The target was a phage protein from Enterobacteriaceae.

Target sequence: MTISKEEFEELKARTIVMEAALAYTIANLSAKFDDIKPSVVKALKLDATSNSVKAPQVAKALSELAVLIESFNYTKD

Starting minibinder sequence: MSKEERIIEIILILIHIIDKIKKFLENPNDENLKKVEEYVDYLEEFIEELKNASKEEADEILDEYEEALKYIYEELKKIV

In silico complex, binder last:
Amino acid sequence: MTISKEEFEELKARTIVMEAALAYTIANLSAKFDDIKPSVVKALKLDATSNSVKAPQVAKALSELAVLIESFNYTKD
Amino acid sequence: MSKEERIIEIILILIHIIDKIKKFLENPNDENLKKVEEYVDYLEEFIEELKNASKEEADEILDEYEEALKYIYEELKKIV
Repeated sequence: MTISKEEFEELKARTIVMEAALAYTIANLSAKFDDIKPSVVKALKLDATSNSVKAPQVAKALSELAVLIESFNYTKD
Repeated sequence: MSKEERIIEIILILIHIIDKIKKFLENPNDENLKKVEEYVDYLEEFIEELKNASKEEADEILDEYEEALKYIYEELKKIV
């Protein structure tokens, strides 16, 4: 018996939520340790550039994640 | 390697793991679906612990999970 459609769709949703939770966690870590968020964002942008010709879908995904991570701030305002 | 550099490395491994999981979900197969679900369970726990951690706890949590995250990434590369 295969996994149900409901279980599969839940897993997709959990993965999206997990990515957002990671972005928030990176912001929190940047409040506690030096240079975490800027360094992660820089590495993602470099990886996106490295993939821009050979794997443009990968490059786009990496760039969008870098933007997401940059958008989260430690402060709760 | 500094603490910050190690933390950055672990975060980047996690990002690549999540990217592999997203790619698997675009074209899933029944054979590996339960295994990938187990990885998602584990990663959710890791991220929740890390999100709520103090500075001292965060360093310990990252040290605890580093080898497991590397293992998961290597297993996902075989699947995706």

All structures and outcomes described here were predicted by a model, and none was measured in an experiment.

## Candidate 1

The first candidate carried three binder mutations: L to S at position 14, K to Q at position 22 and L to R at position 50. They were predicted to weaken binding greatly relative to the starting design, which served as the parent. In the parent, binder L14 lay against target L22, binder L50 against target T25 and L29, and binder K22 formed a salt bridge with target E19. The candidate could not be placed reliably on the target. Losing two hydrophobic side chains and a charge pair was a plausible cause, although their effects could not be separated.

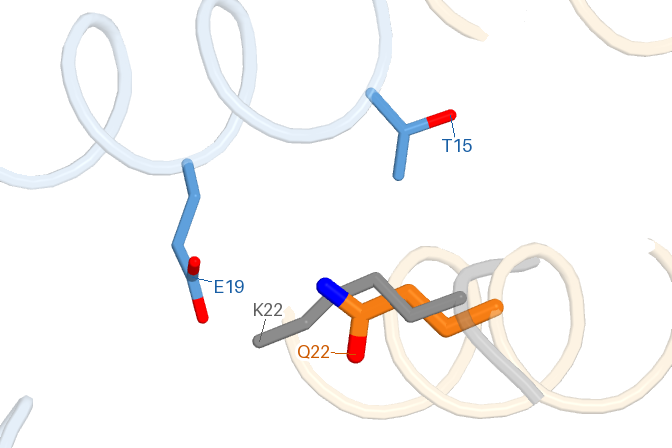
K to Q at binder position 22, with the old side chain in gray, the new one in orange, and target T15 and E19 in blue. Here and below, any dashes link polar atoms that lie close in one sampled model; the description keeps to bonds found in a majority of the models.

## Candidate 2

Mutating I to L at position 7 and E to Q at position 37 left predicted binding essentially unchanged, and the parent was retained. On the binder's first helix, leucine met target F33 and I36 just as isoleucine had. On its second helix, Q37 still touched target L11 but, being uncharged, lost the salt bridge to target R14. That bridge therefore appeared to contribute little.

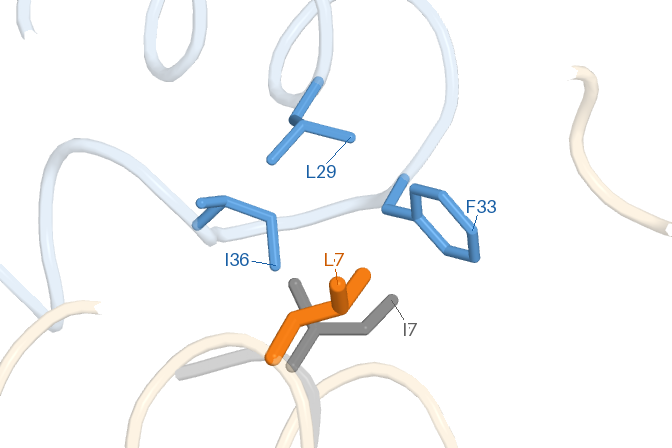
I to L at binder position 7, beside target L29, F33 and I36.

## Candidate 3

The combination of D to S at position 30, I to L at position 47 and A to Q at position 53 was strongly disfavored by the calculation. Binder D30 had touched target T2, binder I47 had nestled among target M18, A21 and L22, and binder A53 had made a backbone hydrogen bond to target K32. The binder now shifted, and none of the replacements kept a consistent contact. Binder E4 and L33 also lost partners, suggesting a disturbance of the overall fit that could not be assigned to one mutation.

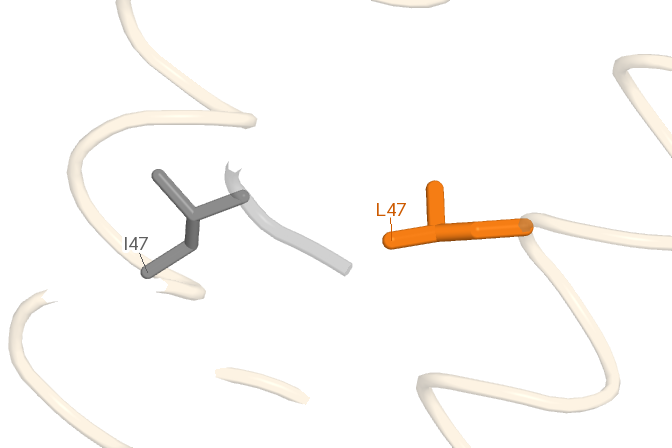
I to L at binder position 47, with the parent superimposed on the candidate's pose.

## Candidate 4

Together, I to F at position 11, L to R at position 14 and L to F at position 43 were predicted to diminish binding sharply. All three sites had faced nonpolar target residues: position 11 met I26 and V40, position 14 met L22, and position 43 met M18. No trustworthy arrangement of the complex emerged. The aromatic rings may have crowded this surface, or the arginine may have brought a charge where burial was costly.

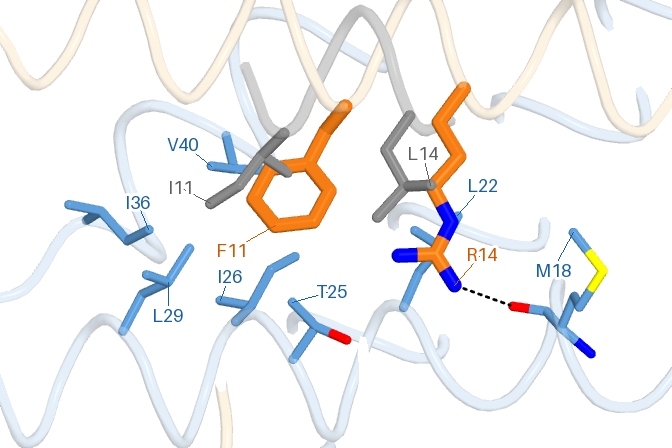
I to F at binder position 11 and L to R at position 14, with target residues including M18, L22, I26 and V40.

## Candidate 5

Next came I to K at position 21 and K to A at position 55, a pair predicted to weaken binding. Binder I21 had only grazed target T15, whereas lysine hydrogen-bonded to it and to the backbone of target L11. Binder A55 kept the contact with target F33 and added K32. Elsewhere, however, binder L33 parted from target F8 and binder V40 from target L11. The new polar bonds may not have repaid the lost hydrophobic packing.

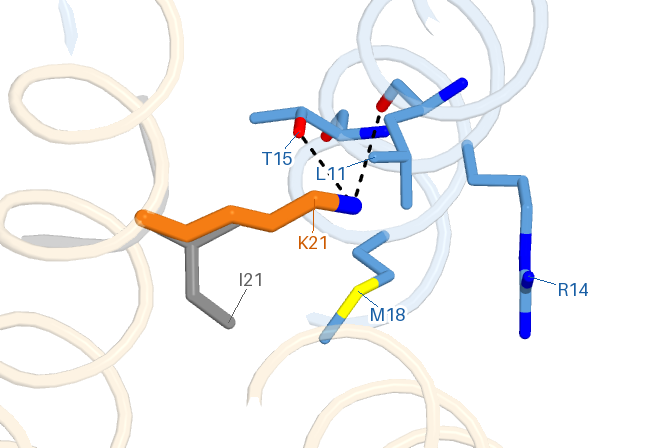
I to K at binder position 21, near target L11, R14, T15 and M18.

## Candidate 6

A candidate with P to A at position 28 and K to N at position 55 was disfavored by the calculation. In the binder's loop, alanine preserved proline's contact with target F8, while position 55 exchanged target F33 for K32. These modest changes did not clearly explain the result. A more flexible loop may have mattered, as may the removal of binder K55, which Candidate 5 had also lacked.

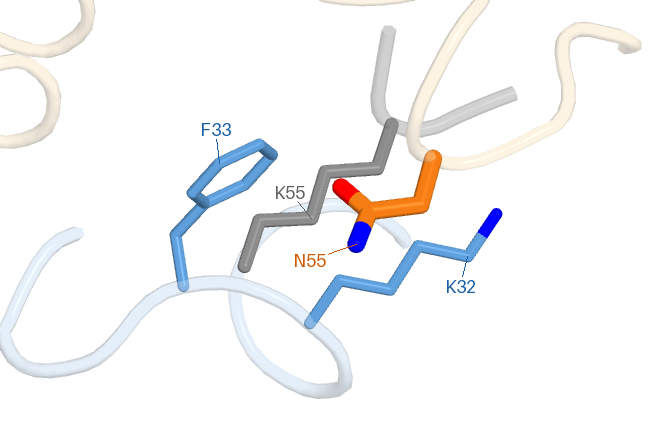
K to N at binder position 55, alongside target K32 and F33.

## Candidate 7

With I to L at position 18 and S to D at position 54, predicted binding stayed close to that of the parent. Binder L18 maintained the contact with target M18 and also reached E19, while loop position 54 only skimmed target K32 before and after. Nearby gains and losses seemed to balance: target L22, for example, gained binder I15 as a neighbor but lost binder I47. Neither mutation was kept.

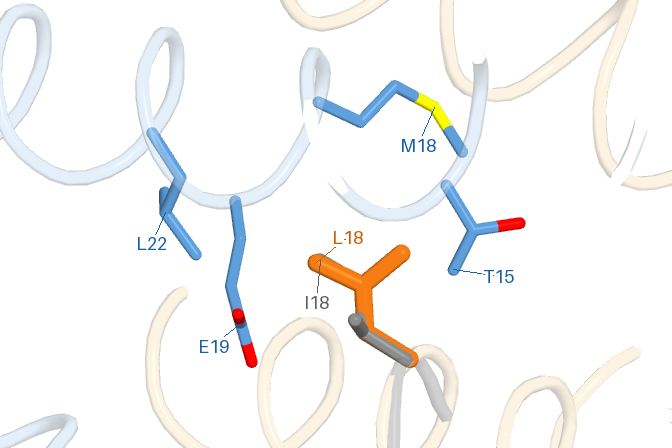
I to L at binder position 18, with target T15, M18, E19 and L22.

## Candidate 8

The mutations E to Q at position 44 and K to T at position 51 were neither favored nor disfavored by the calculation, so the parent stood. Binder Q44 replaced a salt bridge to target R14 with a hydrogen bond and touched target M18. Binder K51 had scarcely reached target T25 and N28, whereas threonine rested against T25 and hydrogen-bonded to it. This gain may have offset the lost charge pairing.

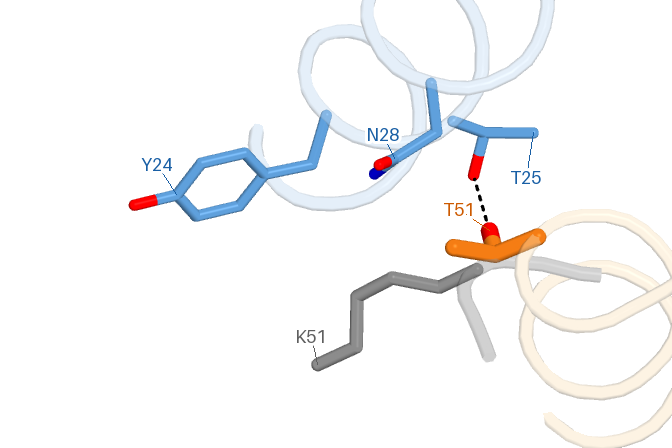
K to T at binder position 51, facing target Y24, T25 and N28.

## Candidate 9

Introducing K to H at position 51 and A to I at position 58 was predicted to strengthen binding. Where lysine had made only glancing contact, binder H51 lay against target Y24, T25 and N28, with a hydrogen bond to T25 and a backbone hydrogen bond to N28. Its flat, polar ring plausibly suited this aromatic and polar patch. On the third helix, binder I58 met target F33 as alanine had, but offered more nonpolar surface. Either mutation could have been responsible, and both were carried into the new parent, in which binder E37 no longer paired with target R14.

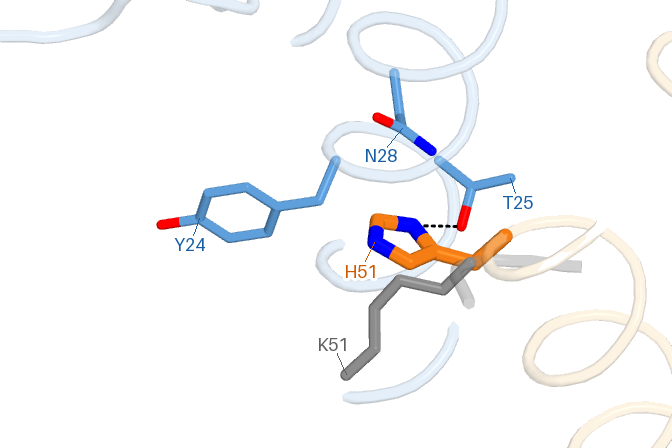
K to H at binder position 51, facing target Y24, T25 and N28.

## Candidate 10

Three mutations, D to E at position 19, L to V at position 33 and L to Y at position 50, made no appreciable difference to predicted binding. Glutamate, like aspartate, left a negative charge near target E19. Binder V33 still touched target I3, and binder Y50 still covered target T25 and L29. Each site thus kept its role, which probably accounted for the outcome, and the parent was retained.

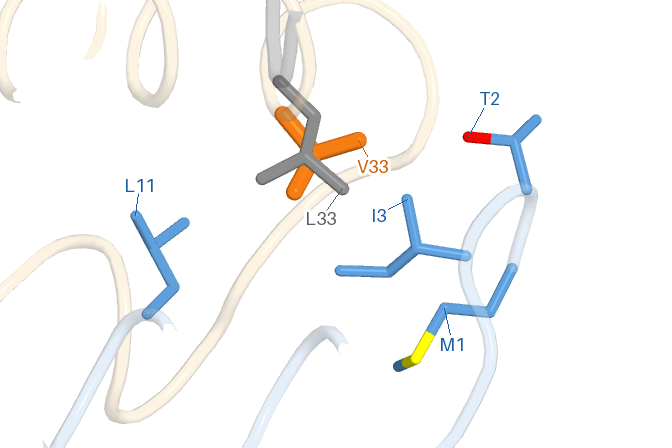
L to V at binder position 33, near target M1, T2, I3 and L11.

## Candidate 11

Changing L to H at position 12 and L to V at position 50 was predicted to diminish binding. Binder H12 retained target A43 and added a hydrogen bond to target D47, while binder V50 retained target T25 and L29, so the contacts alone gave no clear explanation. Histidine may have been too polar for its surroundings, or the shorter valine, a poorer helix former, may have fitted less snugly.

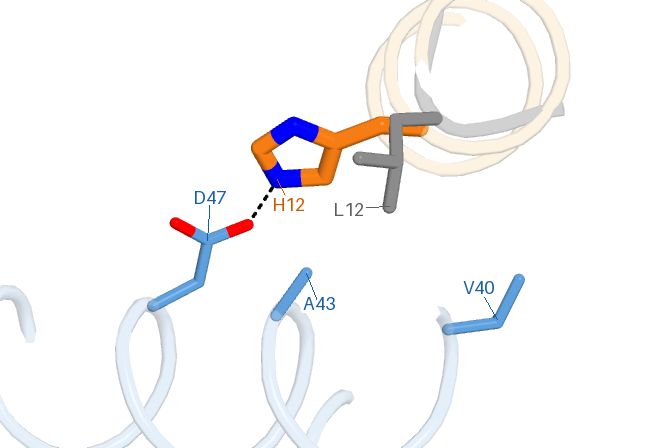
L to H at binder position 12, beside target V40, A43 and D47.

## Candidate 12

Pairing L to F at position 33 with E to K at position 37 left predicted binding level with the parent. Binder L33 had touched only target I3, whereas phenylalanine also reached target E7, F8 and L11. Binder K37 stayed against target L11. Either the wider aromatic contact added little, or placing a positive charge near target R14 canceled its benefit. The pair was not adopted.

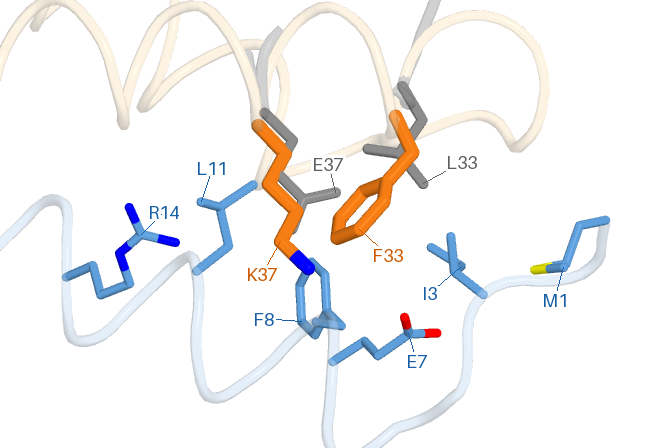
L to F at binder position 33 and E to K at position 37, with target residues including I3, E7, F8, L11 and R14.

## Candidate 13

This candidate combined I to R at position 8 with L to G at position 14 and was predicted to weaken binding. Binder R8 kept isoleucine's contact with target S39 but lost the one with I36, and glycine left target L22 almost untouched by position 14. Both mutations removed hydrophobic packing from the first helix, which glycine may also have destabilized. Serine, arginine and glycine at position 14 had now each appeared in a disfavored candidate, although never alone.

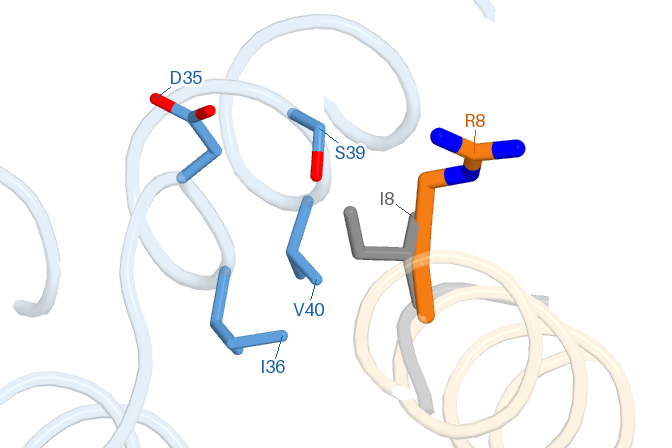
I to R at binder position 8, near target D35, I36, S39 and V40.

## Candidate 14

Predicted binding after I to L at position 10 and H to R at position 16 was much the same as before, and the parent remained. Neither residue at position 10 engaged the target consistently. Binder H16 had hydrogen-bonded to target D47, and arginine formed a salt bridge with the same carboxylate. The two interactions appeared to serve about equally well.

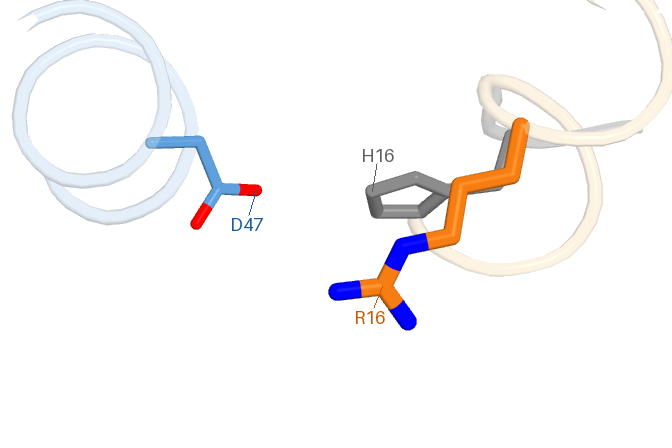
H to R at binder position 16, opposite target D47.

## Candidate 15

The calculation was indifferent to I to F at position 18 combined with L to A at position 43, and neither was carried forward. Binder F18 extended beyond target M18 to E19 and L22, while the small A43 nearly lost contact with target M18. Binder V40 and E44 also came against that methionine, so neighboring side chains may have compensated for the missing leucine.

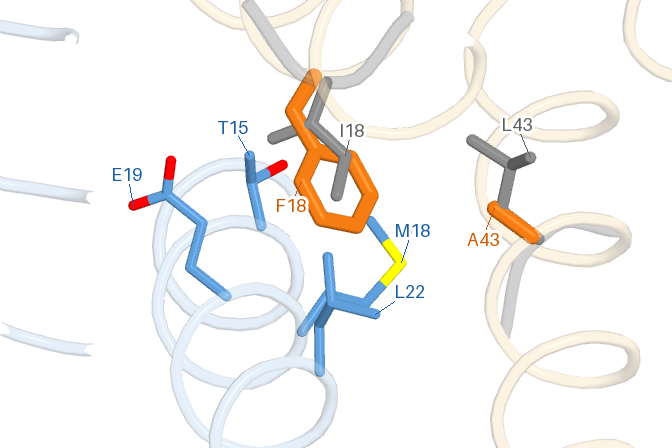
I to F at binder position 18 and L to A at position 43, with target T15, M18, E19 and L22.

## Candidate 16

The set of I to A at position 7, H to K at position 16 and D to S at position 41 was disfavored by the calculation. Binder A7 lost target F33 and only brushed I36. Binder K16, unlike histidine or arginine, made no lasting contact with target D47, and binder S41 reduced a salt bridge with target R14 to a hydrogen bond. Any of these losses could have contributed.

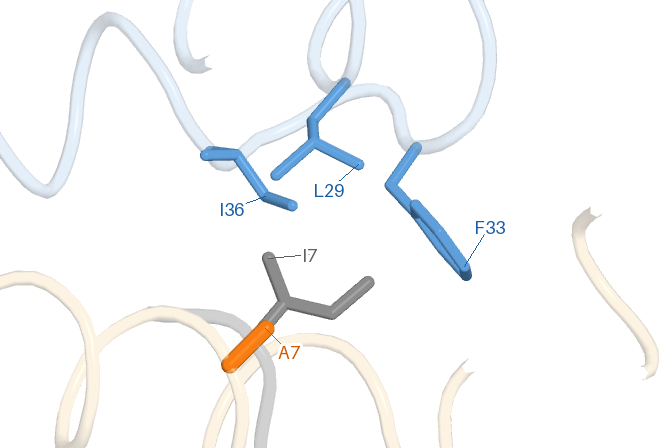
I to A at binder position 7, beside target L29, F33 and I36.

## Candidate 17

Together, D to V at position 19, K to Q at position 23 and L to F at position 33 were predicted to boost binding greatly. Binder D19 had held a negative charge near target E19; valine removed it and settled against target V58, A61 and L62. Binder Q23 also reached target V58, where lysine had lacked a stable partner. Binder F33 again spread from target I3 to E7, F8 and L11.

Since phenylalanine had brought no net gain in Candidate 12, replacing repulsion with hydrophobic packing at position 19 was an attractive explanation, but no candidate isolated it. All three mutations were kept.

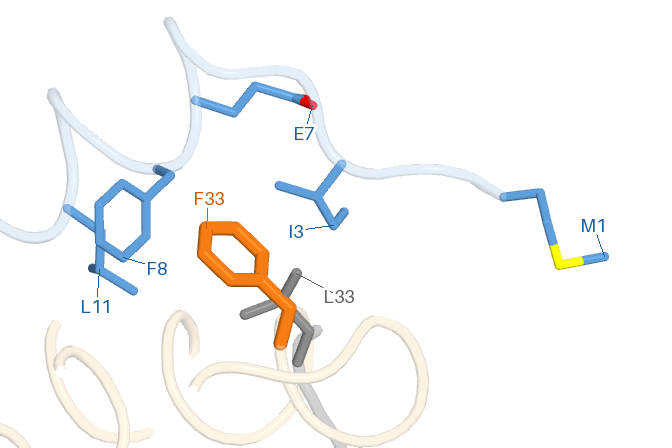
L to F at binder position 33, among target M1, I3, E7, F8 and L11.

## The resulting design and the target's preferences

Candidate 17 was the best design overall and was predicted to bind far more strongly than the starting sequence, from which it differed by V19, Q23, F33, H51 and I58.

Final sequence: MSKEERIIEIILILIHIIVKIKQFLENPNDENFKKVEEYVDYLEEFIEELHNASKEEIDEILDEYEEALKYIYEELKKIV

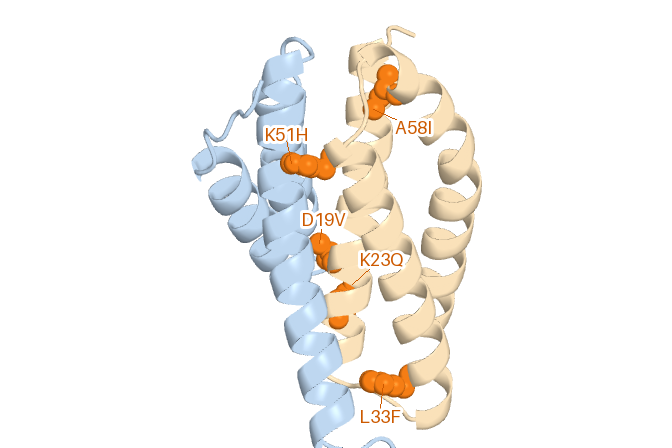
The final complex, with the target in pale blue, the binder in pale orange and side chains that differ from the start as orange spheres.

The predictions favored a broad hydrophobic face on the binder's first two helices. Aliphatic residues at binder positions 7, 8, 11, 12, 14, 15, 18, 47 and 50 covered target M18, L22, I26, L29, F33, I36, V40 and L44, while binder L25, F33 and V40 covered the region around target F8 and L11. The improved candidates added a nonpolar residue at position 19 together with a neutral one at 23 and an aromatic one at 33, and a hydrogen-bonding ring at 51 together with a larger hydrophobe at 58.

The favored design also matched the target's charges, with binder H16 at target D47 (arginine was tolerated), binder K22 at target E19, and binder D41 and E44 at target R14. The salt bridge from binder position 37 seemed dispensable.

Because mutations were always combined, the cautions remained inferences. The calculation tended to disfavor small or polar replacements at binder positions 7, 8, 12 and especially 14, valine or arginine at 50, removal of K55, and an acidic residue at 19. It most favored preserving the hydrophobic center while extending complementary contacts at its edges.